The target is archaeal translation initiation factor 1A: MPKKKYKSHEVIEIKDVRVPIEGEVLGVVERMVGNDKLVVNCTDGKTRLARIRGKFKKKVWIRNGDIVLVAPWDFQDDRADIVWRYNEGEVKWLKSRGYLSGLNV

The starting binder is a nanobody: QVQLVESGGGLVQPGGSLRLSCAASRSIASFFSMGWYRQAPGKERESVASHVSGGGTNYADSVKGRFTISRDNAKNTVYLQMNSLKPEDTAVYYCTTLLFDEDEKSWGQGTQVTVSS

The site spans target strands carrying V33, K37, V39, T47, L49 and R79, and a loop carrying W73, Q76 and D78. Numbering is sequential along each chain, not by antibody convention. All structures and effects on binding are computed by a model, not measured. Each variant is built on the best design so far, called the template, and compared with it.

## Variant 1: L98N, K105H

Binder L98 rests against target R79, while binder K105 contacts target Q76 and forms a salt bridge with D78. The variant is predicted to bind more weakly and has no reliable pose. Histidine, shorter and mostly neutral, probably loses the salt bridge, though L98N may also contribute.

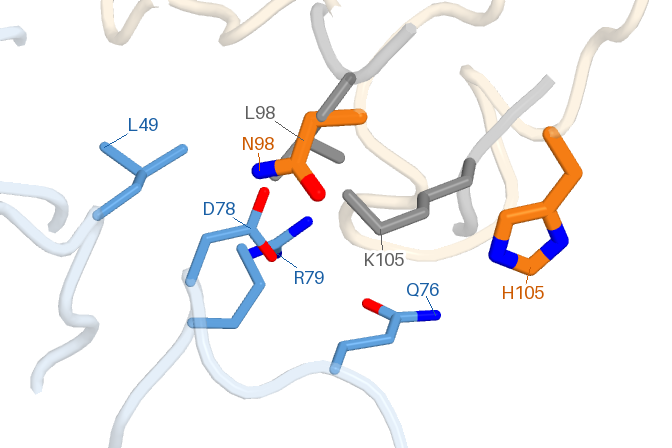
L98N and K105H near target L49, Q76, D78 and R79, with old side chains gray, new ones orange and target residues blue. Dashes in these pictures mark polar contacts in a single prediction; the text follows the consensus of the predictions, so the two can differ.

## Variant 2: G54F, F100Y

Binder G54 only grazes target E30. Binder F100 lies against target V33 and L49, with a backbone hydrogen bond to K37. The modelled interaction gets stronger, and this becomes the template.

F54 now covers target E30, R31 and V39, while Y100 keeps the old contacts. Binder S33 loses its hydrogen bond to target D78. The added ring plausibly helps by burying valine and the nonpolar stems of two charged side chains, but neither replacement is isolated.

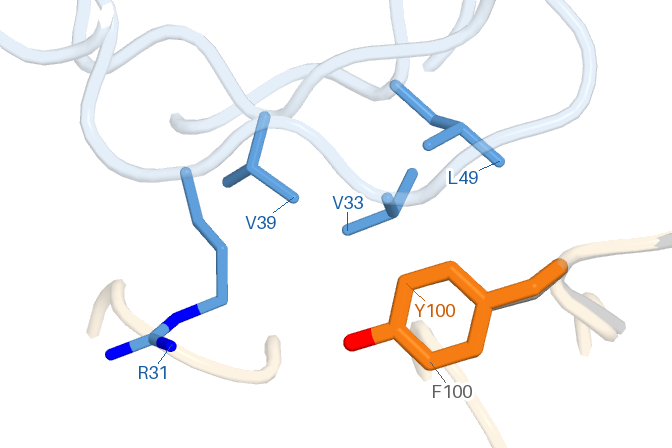
F100Y beside target R31, V33, V39 and L49.

## Variant 3: G55T, D103I

Binder G55 skims target N41 and T47. Binder D103 meets target W73, makes a backbone hydrogen bond to Q76 and pairs with R79. These replacements are expected to reduce affinity. The pose is uncertain, but isoleucine cannot form the salt bridge to arginine, a likely cost.

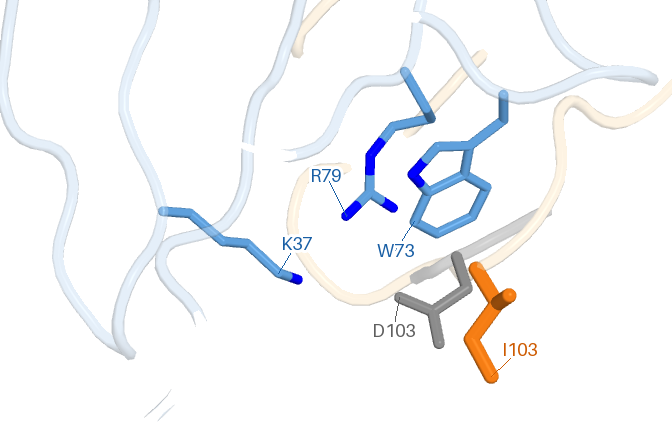
D103I with target K37, W73 and R79.

## Variant 4: Y100F, E104P

Binder Y100 sits on target V33 and L49, and binder E104 brushes target Q76. By the model, this variant is far less likely to bind, and its contacts are unresolved. Since the starting design accommodates F100, suspicion falls on proline restricting the CDR3 backbone.

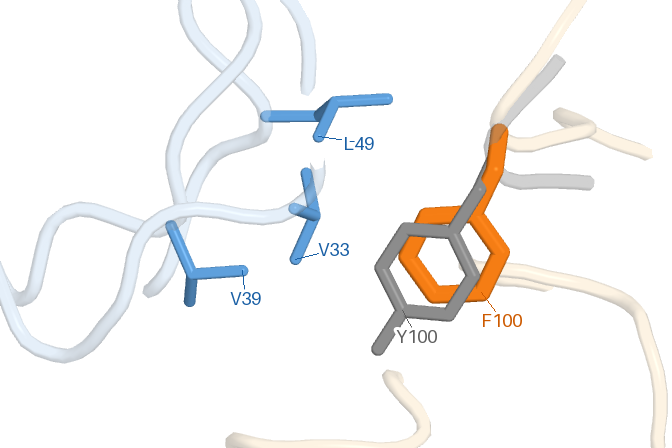
Y100F against target V33, V39 and L49.

## Variant 5: F32L, G55L

Binder F32 nestles among target V39, T47, R48 and L49, while binder G55 hardly reaches target N41 and T47. The variant ranks much lower, with no dependable placement. Leucine may fill the ring's space poorly at 32, or crowd the CDR2 turn at 55.

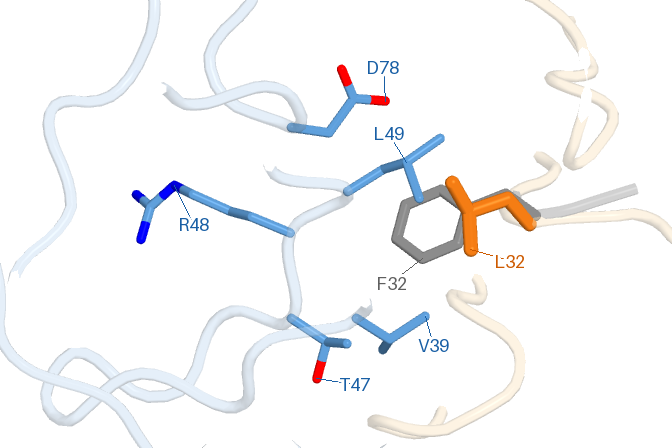
F32L laid onto the template's pose, with target V39, T47, R48, L49 and D78.

## Variant 6: N58K, E104G

Binder N58 has no consistent target contact, and binder E104 lightly touches target Q76. Tighter binding is predicted, so both replacements enter the template.

K58 donates a hydrogen bond to the backbone of target G45. G104 remains marginal, and binder K105 loses its contacts with target Q76. Lysine's longer reach may explain the gain, although glycine could also relax CDR3.

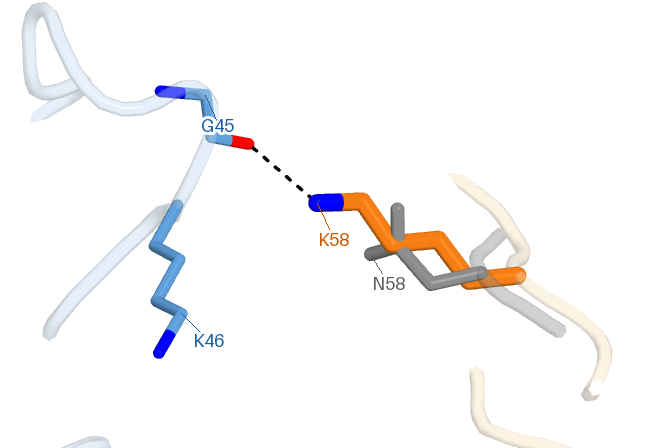
N58K near target G45 and K46.

## Variant 7: F54S, Y100W

Binder F54 covers target E30, R31 and V39, and binder Y100 covers target V33 and L49. The modelled interaction gets much weaker, and no clear pose emerges. Serine presumably gives up the ring's packing, while tryptophan may be too bulky.

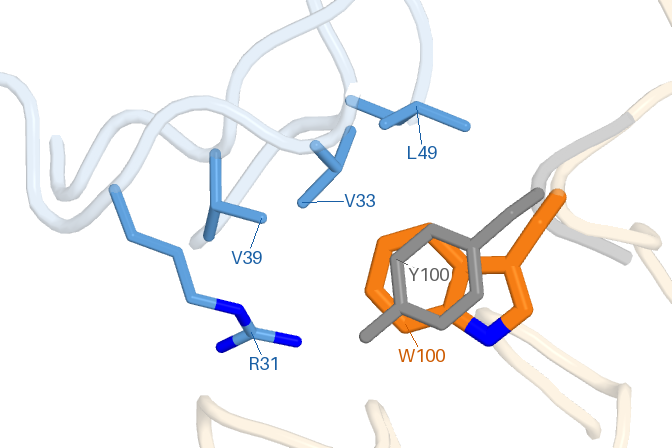
Y100W with target R31, V33, V39 and L49.

## Variant 8: F32K, G104P

Binder F32 occupies the patch around target V39 and L49, and binder G104 grazes target Q76. A large drop in affinity is expected. The geometry is uncertain, but burying a charge and stiffening CDR3 are both plausible penalties.

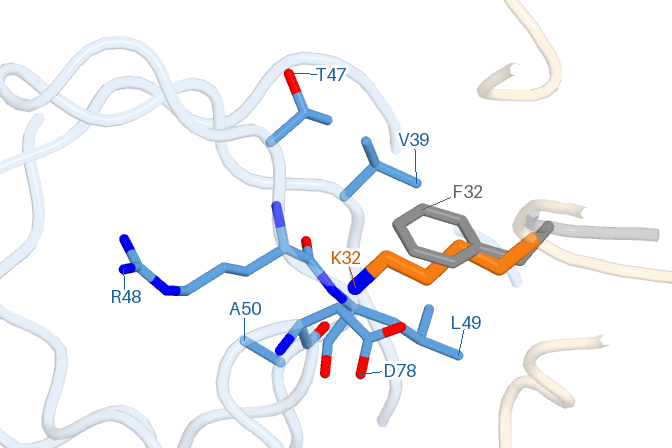
F32K laid onto the template's pose, with target V39, T47, R48, L49, A50 and D78.

## Variant 9: F54Y, G104P

Binder F54 lies across target E30, R31 and V39, while binder G104 just reaches target Q76. This pair ranks far lower and cannot be placed reliably. All three variants with P104 fare badly, which points to proline without clearing tyrosine's added hydroxyl.

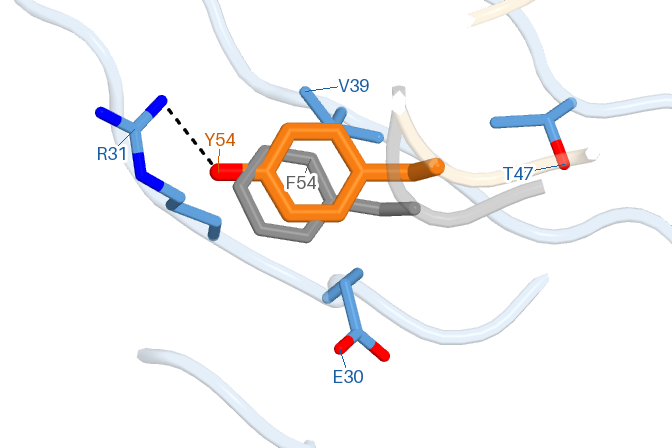
F54Y beside target E30, R31, V39 and T47.

## Variant 10: S33G, F54L

Binder S33 skims target D78, and binder F54 rests on target E30, R31 and V39. Predicted binding is much weaker, with no trustworthy contacts to inspect. Leucine may not match the ring's flat surface, and glycine may loosen CDR1.

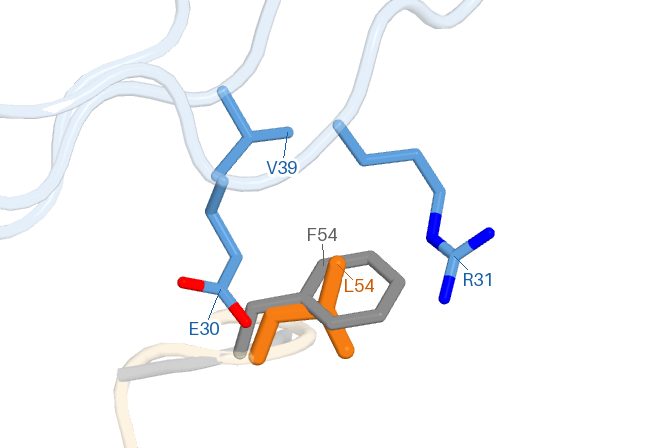
F54L against target E30, R31 and V39.

## Variant 11: V52T, Y100F

Binder V52 leans on target T47, and binder Y100 on target V33 and L49. The model finds this variant less likely to bind. Both new residues keep the same partners, so the contacts do not explain the decline.

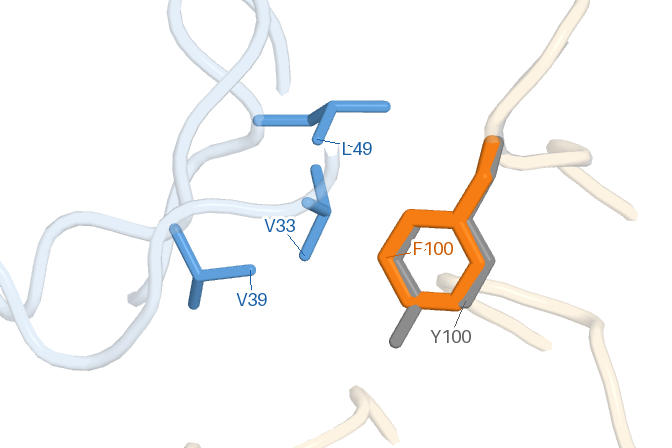
Y100F with target V33, V39 and L49.

## Variant 12: S33Y, G55N

Binder S33 makes glancing contact with target D78, as binder G55 does with target N41 and T47. The modelled interaction weakens sharply, leaving the pose unsettled. Either larger side chain may crowd its surroundings, or CDR2 may need glycine's backbone freedom.

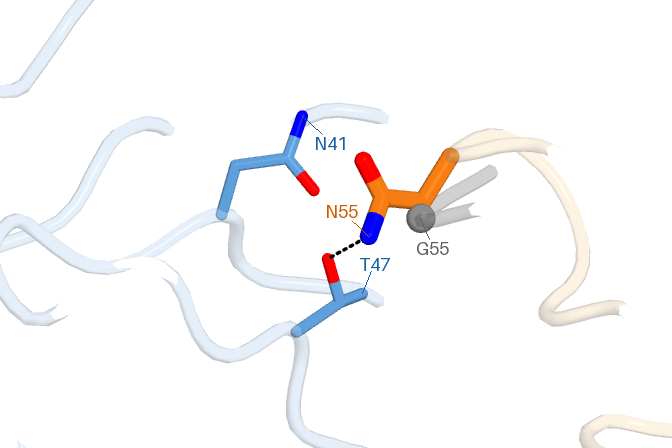
G55N near target N41 and T47.

## Variant 13: Y100D, K105L

Binder Y100 contacts target V33 and L49, and binder K105 pairs with target D78. Together the replacements are expected to reduce affinity greatly. No pose is convincing, but aspartate would face nonpolar side chains and leucine cannot keep the salt bridge, so both may hurt.

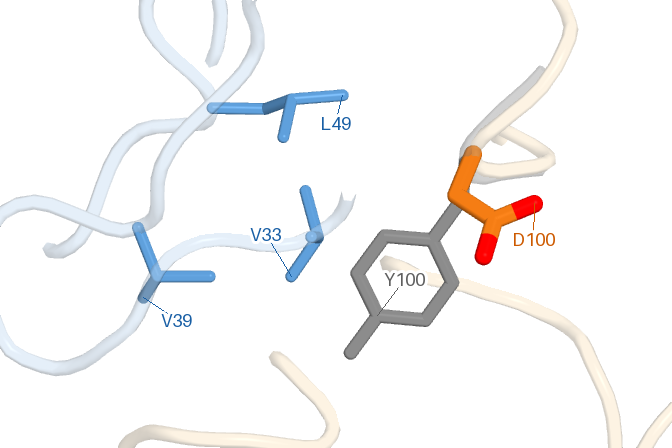
Y100D beside target V33, V39 and L49.

## Variant 14: D101E, K105R

Binder D101 brushes target K37, while binder K105 forms its salt bridge with target D78. The variant ranks lower. E101 and R105 preserve both charges and both contacts, leaving no evident cause.

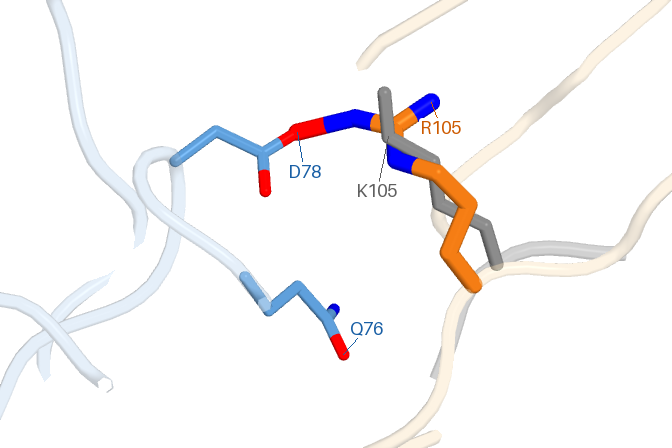
K105R with target Q76 and D78.

## Variant 15: F54D, L98Q

Binder F54 spans target E30, R31 and V39, and binder L98 presses against target R79. Binding is far less likely by the model, which settles on no firm arrangement. Aspartate may repel target E30, and both replacements probably sacrifice nonpolar packing.

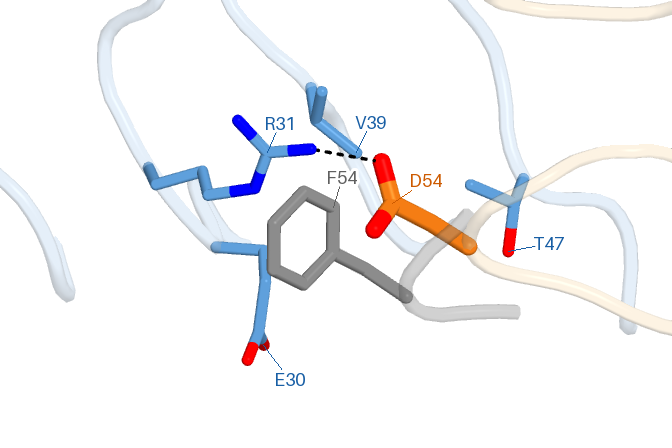
F54D near target E30, R31, V39 and T47.

## Variant 16: G55I, Y100R

Binder G55 borders target N41 and T47, and binder Y100 lies over target V33 and L49. The variant is predicted to bind much more weakly, with its placement in doubt. Arginine may suit the nonpolar patch poorly, and branched isoleucine may strain CDR2.

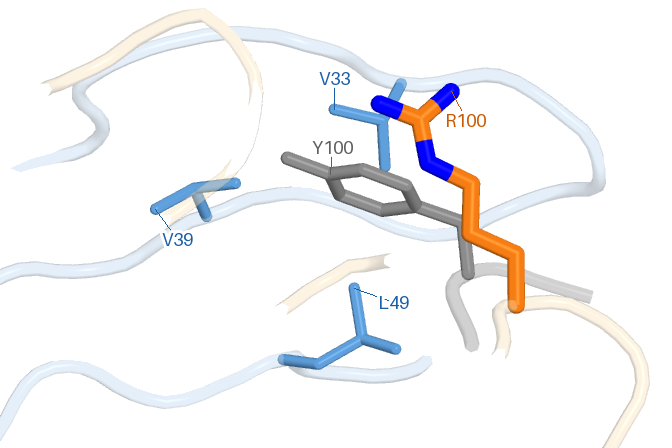
Y100R against target V33, V39 and L49.

## Variant 17: A29S, S33V

Binder A29 has no persistent target contact, and binder S33 scarcely meets target D78. The pair is expected to enhance affinity and joins the template.

Binder V33 now packs against target D78, S29 still has no regular partner, and binder D103 loses its backbone hydrogen bond to target Q76. Valine plausibly fills a small gap that glycine would leave open and tyrosine would overfill, though A29S may contribute.

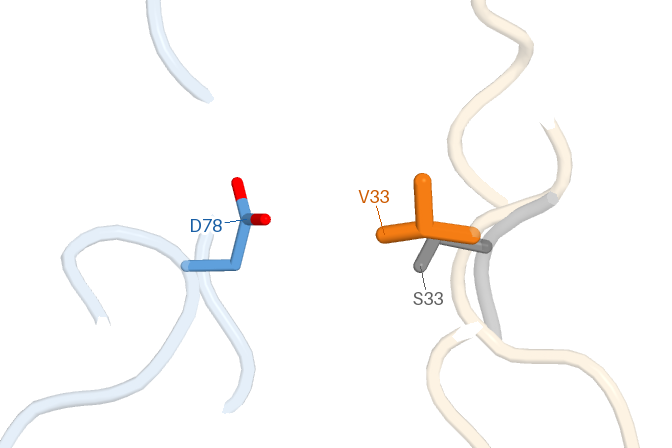
Binder S33V beside target D78.

## What the predictions favor

The best design comes from variant 17: QVQLVESGGGLVQPGGSLRLSCAASRSISSFFVMGWYRQAPGKERESVASHVSFGGTKYADSVKGRFTISRDNAKNTVYLQMNSLKPEDTAVYYCTTLLYDEDGKSWGQGTQVTVSS

It carries A29S, S33V, G54F, N58K, F100Y and E104G. It ranks far above the start, and its predicted interface is moderately confident.

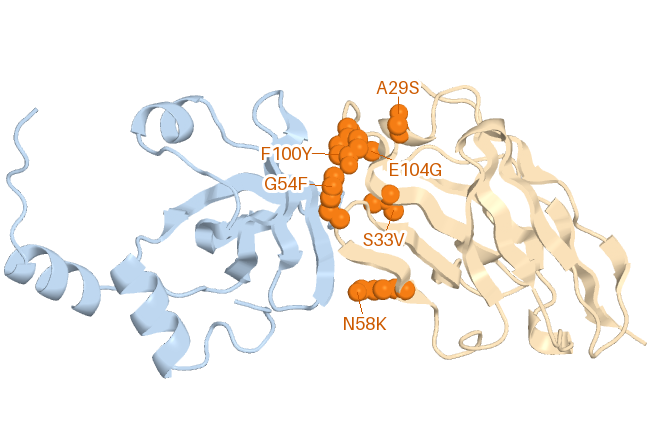
The final complex, with the target pale blue, the binder pale orange and side chains that differ from the start as orange spheres.

The predictions favor aromatic rings over the target's strands: binder F32 on target V39, T47, R48 and L49, binder F54 on target E30, R31 and V39, and binder Y100 on target V33 and L49. Aliphatic binder residues V33, V52 and L98 add packing. Binder D103 and K105 supply opposite charges to target R79 and D78, while binder K58 reaches the backbone of target G45.

Every replacement is tested in a pair, so preferences at single positions remain inferences. In the binder, the predictions argue against smaller or charged residues at the three aromatic positions, polar residues at 98, removing either salt bridge, replacing G55, and proline at 104.